# Mutating an antibody Fv against a Flavobacteriaceae HPt domain

The target is an HPt domain-containing protein from Flavobacteriaceae: MEVPNTNYIKQLAGDDIAFEQQFITILKDEFPAEYKEYFEHVENDSYKETALIVHKIKHKFNILGLEESYHLAQAYEADLLLKKTVKAPEFKAVLDMVGDYIEKM

The starting binder is an antibody Fv: VH: QVQLQQSGAELVRPGTSVKVSCKASGYDFEDYNMEWIKQRPGQGLEWIGVIVPYFGLTNYNEKFRVKATLTADKSSSTAYMQLSSLTSDDSAVYFCARIEDGYWGQGTLVTVSA VL: DIVMTQAAPSVPVTPGESVSISCRSSKSLDYRSREYLLFWFLQRPGQSPQVLIYRASERHSGVPDRFSGSGSGTAFTLRISRVEAEDVGVYYCMQMLQKPRTFGSGTRLEIK

Predicted structure:
């Protein structure tokens, strides 16, 4: 089972702690608002806006080493443009896991 | 199919600057980092640095921190490398690449001549 | 910086024979329990490098099975069995464990 990690970030940063902290700071600054925005769009049945926020969020999955979740988000983004939401429960599970991880970073 | 298309060869004078472009296609530009590599004849390969387009973050080989500036334009899916204060030591072929994934541009020859 | 050493600058080979190319690092490339961030590239004349092996032993998509990578810690080997004329070029190892990413000086494969 895939879990979030900082291996990708550390690979890019090497021993550059300041660069690594820039990633972490951006994740902590941006993700909570993106999480909230996602659910606002879902509640409003705003499929296009939901797809746009899923597009932004999936990049954070990639940065956190979540390759399978990134592909889930890609497929979900495409589904949303066709007004399909079958992947929404799986996507929410990933969001909650990522949110907990980022908070504890 | 993933493709990295670099700008053409440059013949430039010492003390000037040059900007090399790398246009990406076949994938979502923001999803992957872009790296730049220098190759001088007989000198092998040197890593210059990386840009993460989604975050606009850059990290450099310290040897190139002053020499090179990496940028990206998300709207055109294009990465750029600017080399400043050119000297003959900067004459080389420069590659953009997604190194780990095996996608390399075709290379851009930069020649710095007096 | 992690220094990558390829002791042989060139290796002549007769077509159909096998060859091994060595690479040593100044520091262990162990990333996560036997996961080594060591890569092998081939640069043919006039071309950009192409990846052959990632993570010491995993062939990149489309690379023939006559190419294999092995090794651990600080010592790695690229083996090419049944060498063909198209294998001519310079082989580089590269580490991705630590910034800056560094390459070996290259080993030229030459057909006798």
């Amino acid at each position: 089972m895939e879990v979030p990690n900082t291996n990708y970030i550390k690979q890019l940063a090497g021993d550059d702690i300041a660069f690594e902290q820039q990633f972490i700071t951006i994740l902590k600054d941006e993700f909570p608002a993106e999480y909230k925005e996602y659910f606002e769009h879902v509640e409003n049945d705003s499929y296009k806006e939901t797809a746009l926020i899923v597009h932004k969020i999936k990049h954070k999955f990639n940065i956190l080493g979540l390759e399978e979740s990134y592909h889930l988000a890609q497929a979900y983004e495409a589904d949303l443009l066709l007004k399909k939401t079958v992947k929404a429960p799986e996507f929410k599970a990933v969001l909650d896991m990522v949110g907990d991880y980022i908070e504890k970073m | 199919q993933v493709q990295l298309q670099q700008s053409g060869a440059e013949l430039v004078r010492p003390g000037t600057s040059v900007k090399v472009s790398c246009k990406a296609s076949g994938y979502d530009f923001e999803d992957y980092n872009m790296e730049w590599i220098k190759q001088r004849p007989g000198q092998g390969l040197e890593w210059i640095g990386v840009i993460v387009p989604y975050f606009g973050l850059t990290n450099y080989n310290e040897k190139f921190r002053v020499k090179a500036t990496l940028t990206a334009d998300k709207s055109s899916s294009t990465a750029y490398m600017q080399l400043s204060s050119l000297t003959s030591d900067d004459s080389a072929v420069y590659f953009c690449a997604r190194i780990e994934d095996g996608y390399w541009g075709q290379g851009t020859l930069v020649t710095v001549s007096a | 910086d992690i220094v990558m050493t390829q002791a042989a600058p060139s290796v002549p080979v007769t077509p159909g024979e096998s060859v091994s190319i060595s690479c040593r690092s100044s520091k262990s490339l162990d990333y996560r329990s036997r996961e080594y961030l060591l890569f092998w590239f081939l640069q043919r004349p006039g071309q950009s490098p192409q990846v052959l092996i990632y993570r010491a032993s995993e062939r990149h998509s489309g690379v023939p099975d006559r190419f294999s990578g092995s090794g651990s810690g600080t010592a790695f080997t690229l083996r090419i069995s049944r060498v063909e004329a198209e294998d001519v070029g310079v082989y580089y190892c590269m580490q991705m464990l630590q910034k800056p990413r560094t390459f070996g000086s290259g080993t030229r494969l030459e057909i006798k």

The site is mostly helical. Target L12, F19, F23, I26 and I63 offer a hydrophobic surface, bordered by polar residues including D16, H59, K60, N62 and Y70. Heavy-chain CDR-H1 and CDR-H2 supply most of the starting contacts.

Numbering runs sequentially along each chain, not by an antibody scheme. Binder residues are labelled heavy-chain or light-chain, and unlabelled residues belong to the target. Each candidate is compared with the reference, the best design so far. However plausible they look, all structures and binding effects here are computed, not measured.

## 1. Heavy-chain N33M + Y54Q

Heavy-chain N33 rests on L12, while heavy-chain Y54 lies against K56 and H59 and hydrogen-bonds to K60 and the K56 backbone. Scoring the pair suggests poorer binding. No reliable bound structure emerges. Losing the aromatic ring may matter, but the two mutations cannot be separated.

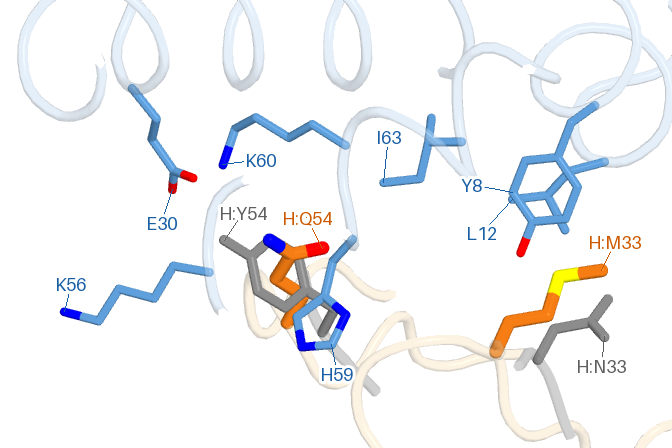
Heavy-chain N33M + Y54Q near target L12, K56, H59 and K60, with old side chains gray, new ones orange and target residues blue. Each close-up shows one of several predicted models, with close polar atoms joined by dashes; some don't hold up in repeat predictions, and the text doesn't count them.

## 2. Heavy-chain F55Y + L57I

In CDR-H2, heavy-chain F55 contacts F23, I26, L27 and I63, and heavy-chain L57 contacts F19, Q22, F23 and I26. With both mutations included, the binder is predicted to outbind the reference, and this candidate replaces it.

The isoleucine keeps the leucine's partners. The tyrosine retains I26 and I63 and hydrogen-bonds to K60, while heavy-chain Y54 loses its hydrogen bonds. A hydroxyl plausibly suits this boundary between hydrophobic and charged surface, though either mutation could be responsible.

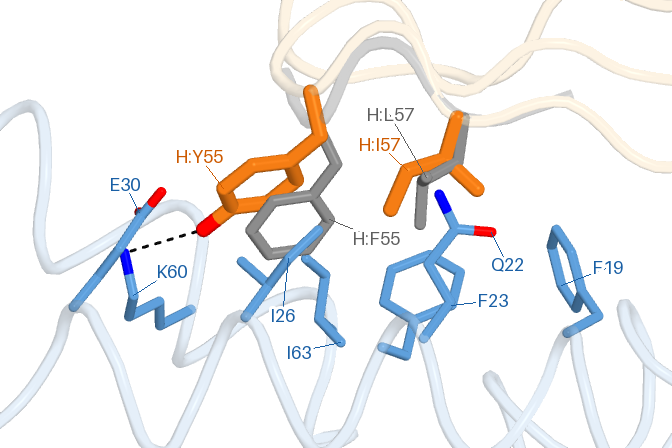
Heavy-chain F55Y + L57I among target F19, F23, I26, K60 and I63.

## 3. Heavy-chain N33P + light-chain L37M

Heavy-chain N33, in CDR-H1, now hydrogen-bonds to Y8 as well as touching L12. Light-chain L37 only grazes Q11. Were the binder to take on both mutations, the expected result would be improved binding, so both are carried forward.

The proline sits against Y8 and L12, and the methionine makes no lasting contact. Light-chain R32 gains a hydrogen bond to N7 and light-chain R101 one to the Q11 backbone, while a few heavy-chain contacts lapse. Proline may fit this hydrophobic spot and stiffen the loop, but its contribution is not isolated.

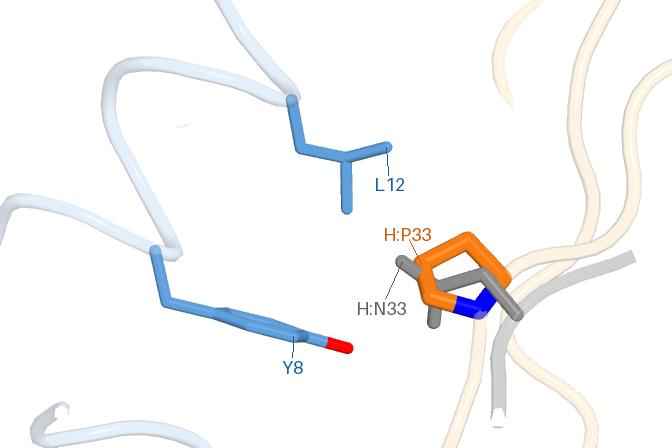
Heavy-chain N33P beside target Y8 and L12.

## 4. Heavy-chain I57P + N59G

Heavy-chain I57 covers F19 and I26, and heavy-chain N59 also leans on F19. Scoring places this pair far below the reference in predicted binding. The model finds no trustworthy pose. Proline and glycine together could distort CDR-H2 and strip away its packing against F19.

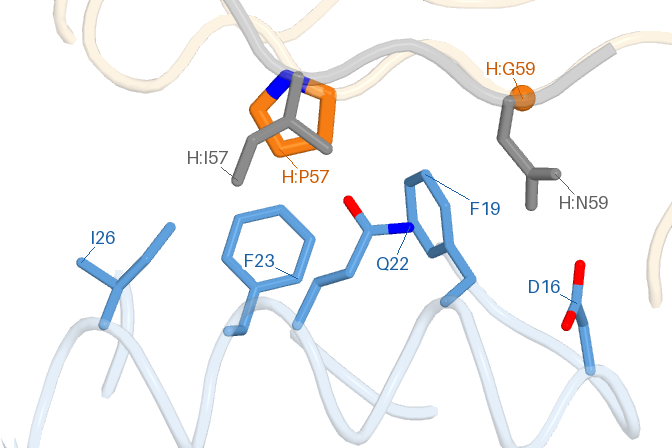
Heavy-chain I57P + N59G near target D16, F19 and I26.

## 5. Heavy-chain G102Y

Heavy-chain G102, in CDR-H3, has no persistent target contact. Scoring the mutation suggests weaker binding. The tyrosine makes no stable contact either, and heavy-chain D28 actually gains bonds to K58 and Y70. The contacts do not explain the loss; the loop may need glycine's flexibility.

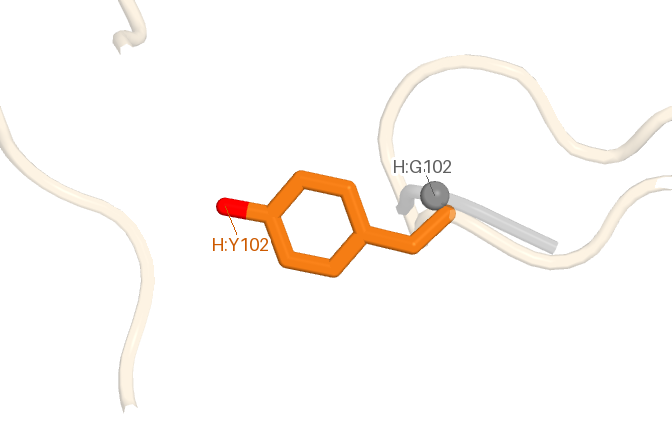
Heavy-chain G102Y, with the old binder overlaid on the new pose and no target residue near enough to draw.

## 6. Heavy-chain D28Y + Y55F

Heavy-chain D28 brushes K58 and Y70, while heavy-chain Y55 contacts I26 and I63 and bonds to K60. As long as this pair is included, the binder is expected to underperform the reference.

The new tyrosine reaches Q74. The phenylalanine keeps the hydrophobic contacts but cannot bond to K60. This fits a useful role for the hydroxyl, though the other mutation clouds the comparison.

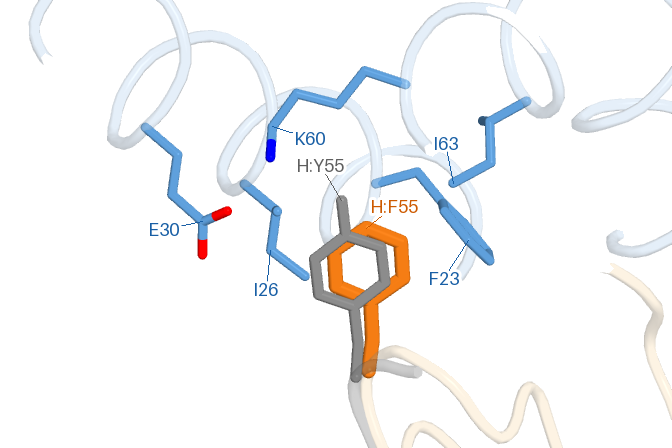
Heavy-chain Y55F near target I26, K60 and I63.

## 7. Heavy-chain P33E

Heavy-chain P33 nestles against Y8 and L12. Were it to become glutamate, the predicted result would be a large loss of binding. No convincing complex forms, probably because burying a charge against these side chains is costly.

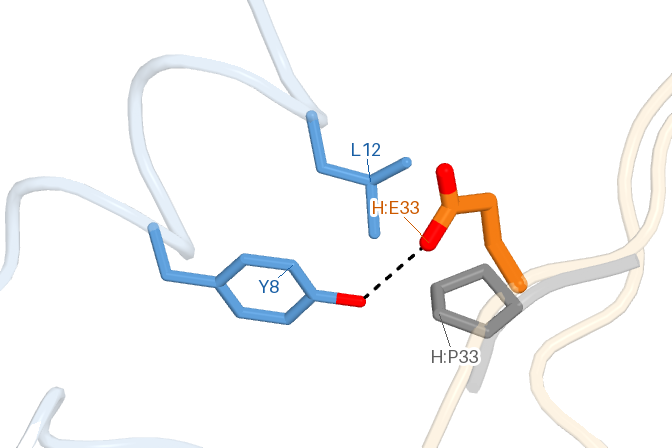
Heavy-chain P33E beside target Y8 and L12.

## 8. Heavy-chain D31N + P33L

Heavy-chain D31 hydrogen-bonds to H59 and Y70 and, through its backbone, to N62. Heavy-chain P33 contacts Y8 and L12. Predicted binding for this candidate falls far below the reference.

The leucine keeps both of proline's partners. The asparagine adds a bond to N62 but loses those to H59 and Y70, which may need the carboxylate as an acceptor. Both mutations could contribute.

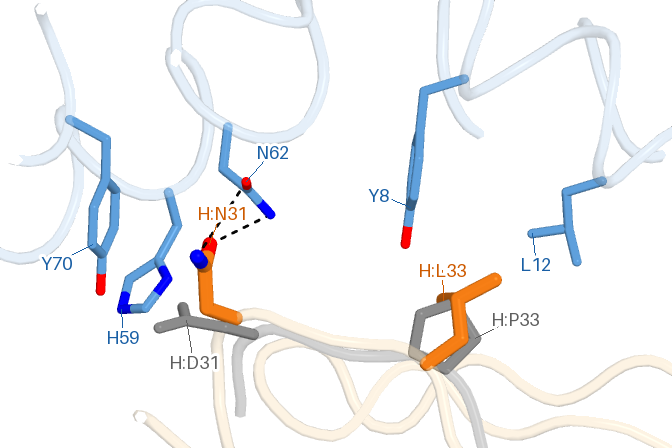
Heavy-chain D31N + P33L with target Y8, L12, H59, N62 and Y70.

## 9. Heavy-chain N59E

Heavy-chain N59 lies against F19. Scoring glutamate here suggests much poorer binding. The pose is too uncertain to read, but repulsion from nearby D16 is a reasonable guess.

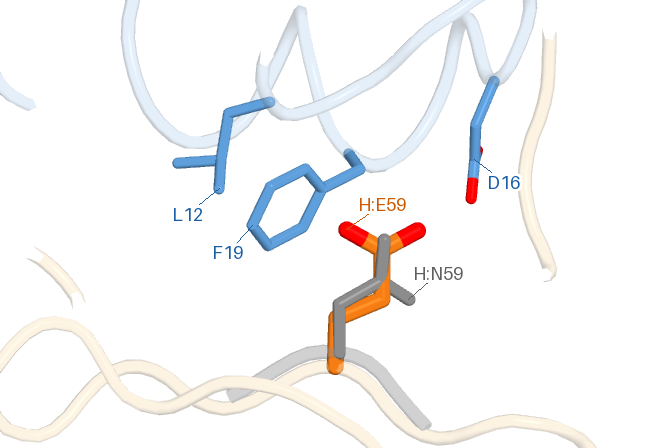
Heavy-chain N59E overlaid on the earlier design's pose, near target L12, D16 and F19.

## 10. Heavy-chain D28A + light-chain L97T

Heavy-chain D28 skims K58 and Y70, and light-chain L97, in CDR-L3, shares a backbone hydrogen bond with D15. With these mutations, the binder is predicted to track the reference closely, and neither is kept.

Both new residues make only glancing contact, and light-chain Q98 picks up a bond to D15. These peripheral side chains appear to matter little.

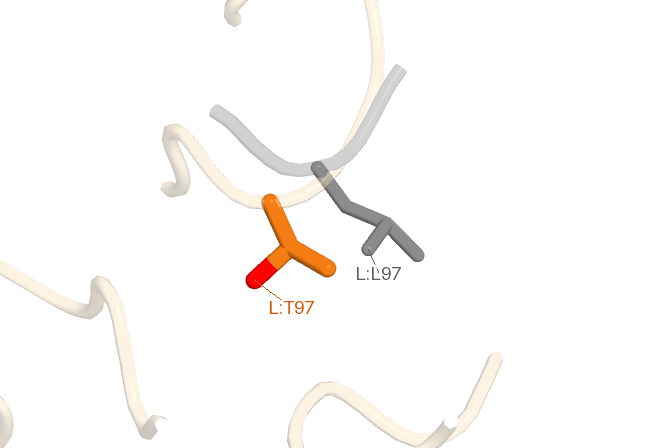
Light-chain L97T, with no target residue near enough to draw.

## 11. Heavy-chain D28N + P33L

Heavy-chain D28 is again marginal at K58 and Y70, and heavy-chain P33 sits on Y8 and L12. Were the binder to adopt this pair, binding would be expected to drop.

The asparagine grazes Q74, and the leucine preserves proline's contacts, so no lost interaction clearly explains the result. Leucine appears in candidate 8 too and may fit less well, but it is never tested alone. The steeper fall there points toward heavy-chain D31N.

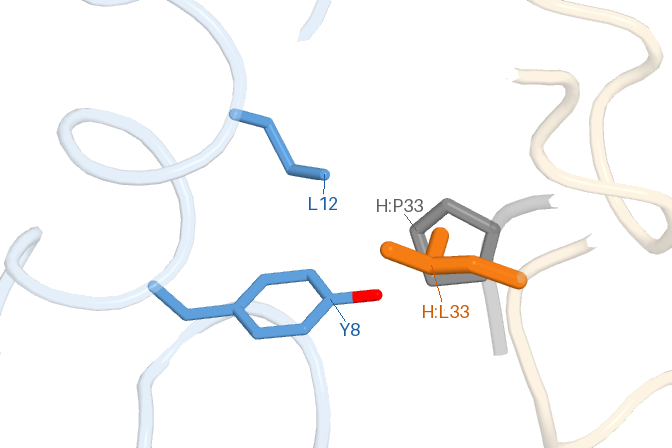
Heavy-chain P33L against target Y8 and L12.

## 12. Light-chain R55N + L97E

Light-chain R55, in CDR-L2, just reaches Q11, and light-chain L97 bonds backbone to backbone with D15. Scoring places the pair about level with the reference in predicted binding, so the reference stands.

The asparagine loses touch with the target, and the glutamate only brushes G14. New hydrogen bonds elsewhere, including light-chain R34 to the K10 backbone, may offset the losses.

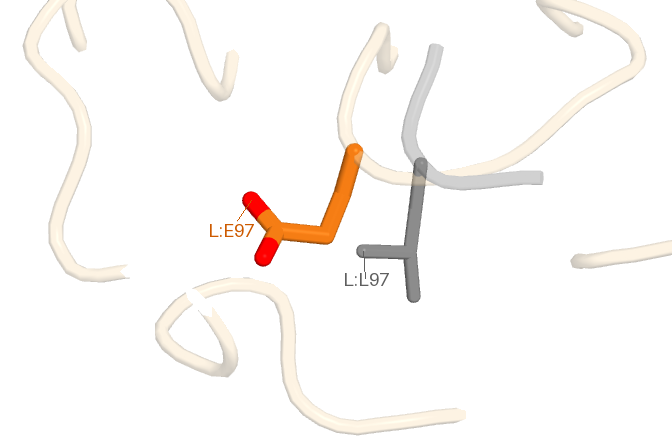
Light-chain L97E, with no target residue close enough to show.

## 13. Light-chain K27H + K99R

Light-chain K27 forms a salt bridge with D15, and light-chain K99 forms one with D16. Scoring these mutations suggests poorer binding.

The histidine makes no lasting contact. The arginine turns to L12 and A13, bonding to the L12 backbone. Losing both salt bridges to this acidic loop is the likely cost, despite arginine's positive charge.

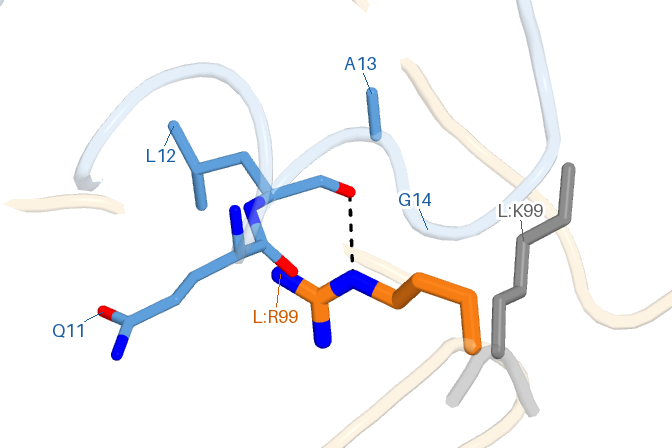
Light-chain K99R near target Q11, L12, A13 and G14, with the old binder overlaid on the new pose.

## 14. Heavy-chain Y55W + light-chain R101D

Heavy-chain Y55 contacts I26, I63 and K60, and light-chain R101 bonds to the Q11 backbone. With this pair included, the binder is predicted to fall far short of the reference.

The tryptophan packs against F23, I26 and K60 and bonds to E30, giving up I63 and the K60 hydrogen bond. The aspartate loses Q11, and the salt bridge from light-chain K99 to D16 disappears. Charge reversal near the acidic loop may be to blame, as may the larger ring.

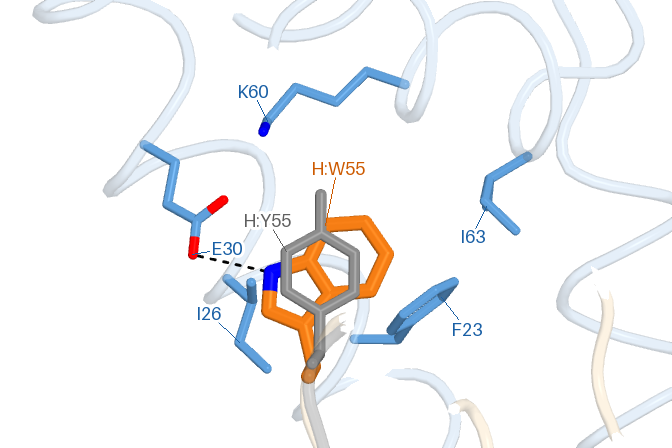
Heavy-chain Y55W among target F23, I26, E30, K60 and I63.

## 15. Heavy-chain V52T + Y54F

Heavy-chain V52 rests on F23, and heavy-chain Y54 on H59. Were both to change, the modelled result would be a loss of binding.

The phenylalanine keeps H59 and adds K56, but the threonine only skims Y8, L12 and F23. Heavy-chain E30 shifts from H59 to H55. A hydroxyl in hydrophobic surroundings is the likelier problem, although it is not tested separately.

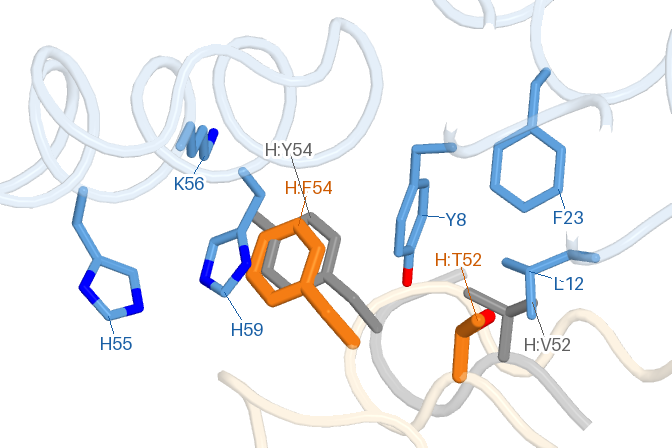
Heavy-chain V52T + Y54F near target Y8, L12, F23, K56 and H59.

## 16. Heavy-chain D31W + N59K

Heavy-chain D31 bonds to H59, N62 and Y70, and heavy-chain N59 touches F19. Scoring puts predicted binding far below the reference. No dependable pose results. Tryptophan would remove the carboxylate's hydrogen bonds, and lysine may be too long for the space by F19.

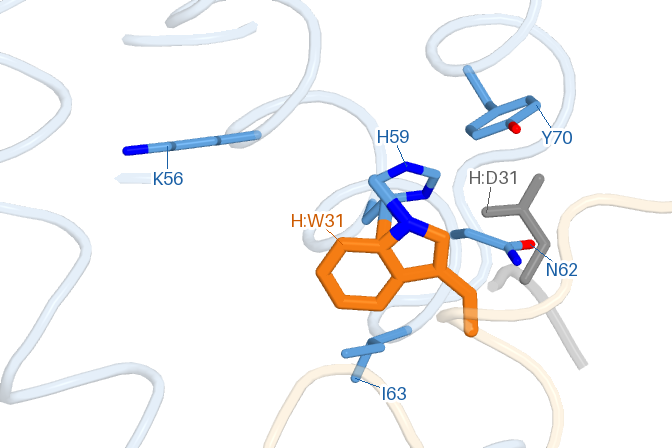
Heavy-chain D31W near target H59, N62 and Y70.

## 17. Heavy-chain P33Y

Heavy-chain P33 lies on Y8 and L12. Scoring tyrosine here suggests essentially unchanged binding, and proline stays. The tyrosine keeps both contacts and hydrogen-bonds to Q11. There is evidently room for a large ring, whose extra bond may compensate for proline's lost rigidity.

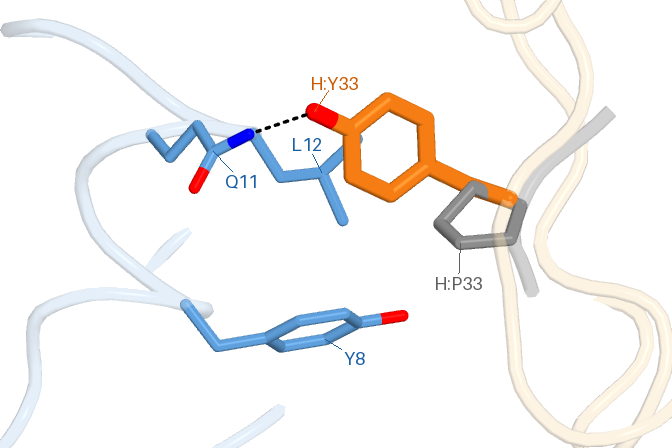
Heavy-chain P33Y with target Y8, Q11 and L12.

## 18. Heavy-chain N59T

Heavy-chain N59 contacts only F19. With threonine in its place, the binder is predicted to outbind the reference by a wide margin, and the mutation is kept.

Threonine packs against A13 and F19 and hydrogen-bonds to D16. Heavy-chain I57 regains F23, and heavy-chain Y55 adds H59. A short branched side chain, with a methyl for packing and a hydroxyl for the acid, seems to suit a spot where glutamate fares badly.

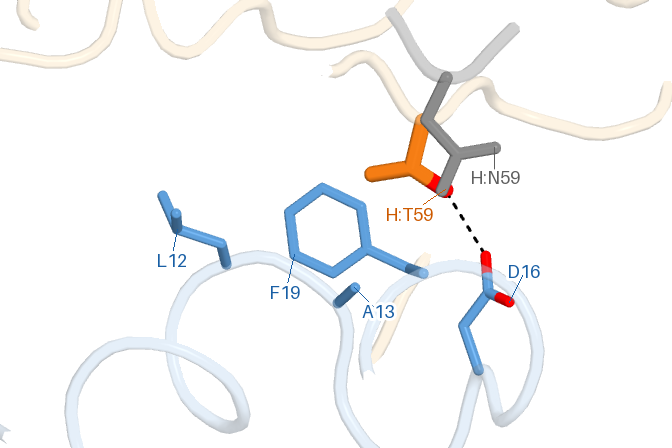
Heavy-chain N59T among target L12, A13, D16 and F19.

## The resulting design

Candidate 18 is the best overall, with a confidently modelled interface and far better predicted binding than the start. It carries heavy-chain N33P + F55Y + L57I + N59T and light-chain L37M.

Final sequence: VH: QVQLQQSGAELVRPGTSVKVSCKASGYDFEDYPMEWIKQRPGQGLEWIGVIVPYYGITTYNEKFRVKATLTADKSSSTAYMQLSSLTSDDSAVYFCARIEDGYWGQGTLVTVSA VL: DIVMTQAAPSVPVTPGESVSISCRSSKSLDYRSREYMLFWFLQRPGQSPQVLIYRASERHSGVPDRFSGSGSGTAFTLRISRVEAEDVGVYYCMQMLQKPRTFGSGTRLEIK

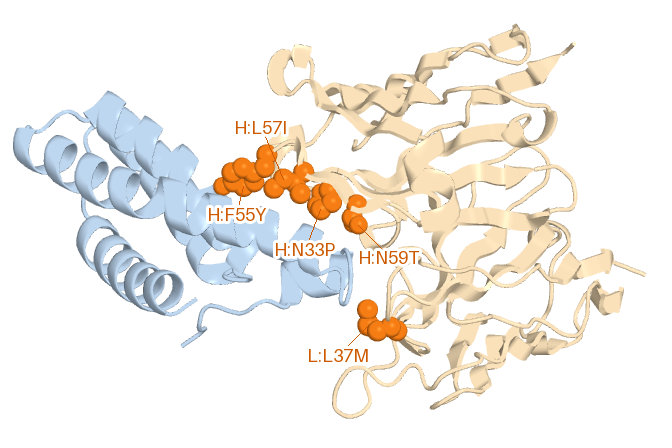
The whole final complex, with the target pale blue, the binder pale orange and side chains that differ from the start as orange spheres.

## What this target wants

The predictions favor a CDR-H2 that covers F19, F23 and I26 with hydrophobic side chains, here heavy-chain V52 and I57, and offers hydroxyls at the edges. Heavy-chain T59, beside A13, D16 and F19, is the only gain traced to a single mutation. Heavy-chain Y55 bridges hydrophobic surface and K60, while heavy-chain Y54 lays a ring on H59.

In CDR-H1, they favor heavy-chain D31 as an acceptor for H59 and Y70, and proline or tyrosine at heavy-chain 33 against Y8 and L12. On the light-chain side, they favor keeping the positive residues facing the Q11 to D16 stretch, especially light-chain K99 and R101. Heavy-chain 28 and light-chain 55 and 97 look more tolerant.

The clearest things to avoid are glutamate at heavy-chain 33 or 59 and tyrosine in place of heavy-chain G102. Paired mutations also caution against replacing heavy-chain D31, putting proline and glycine at heavy-chain 57 and 59, or giving up the salt bridges to D15 and D16.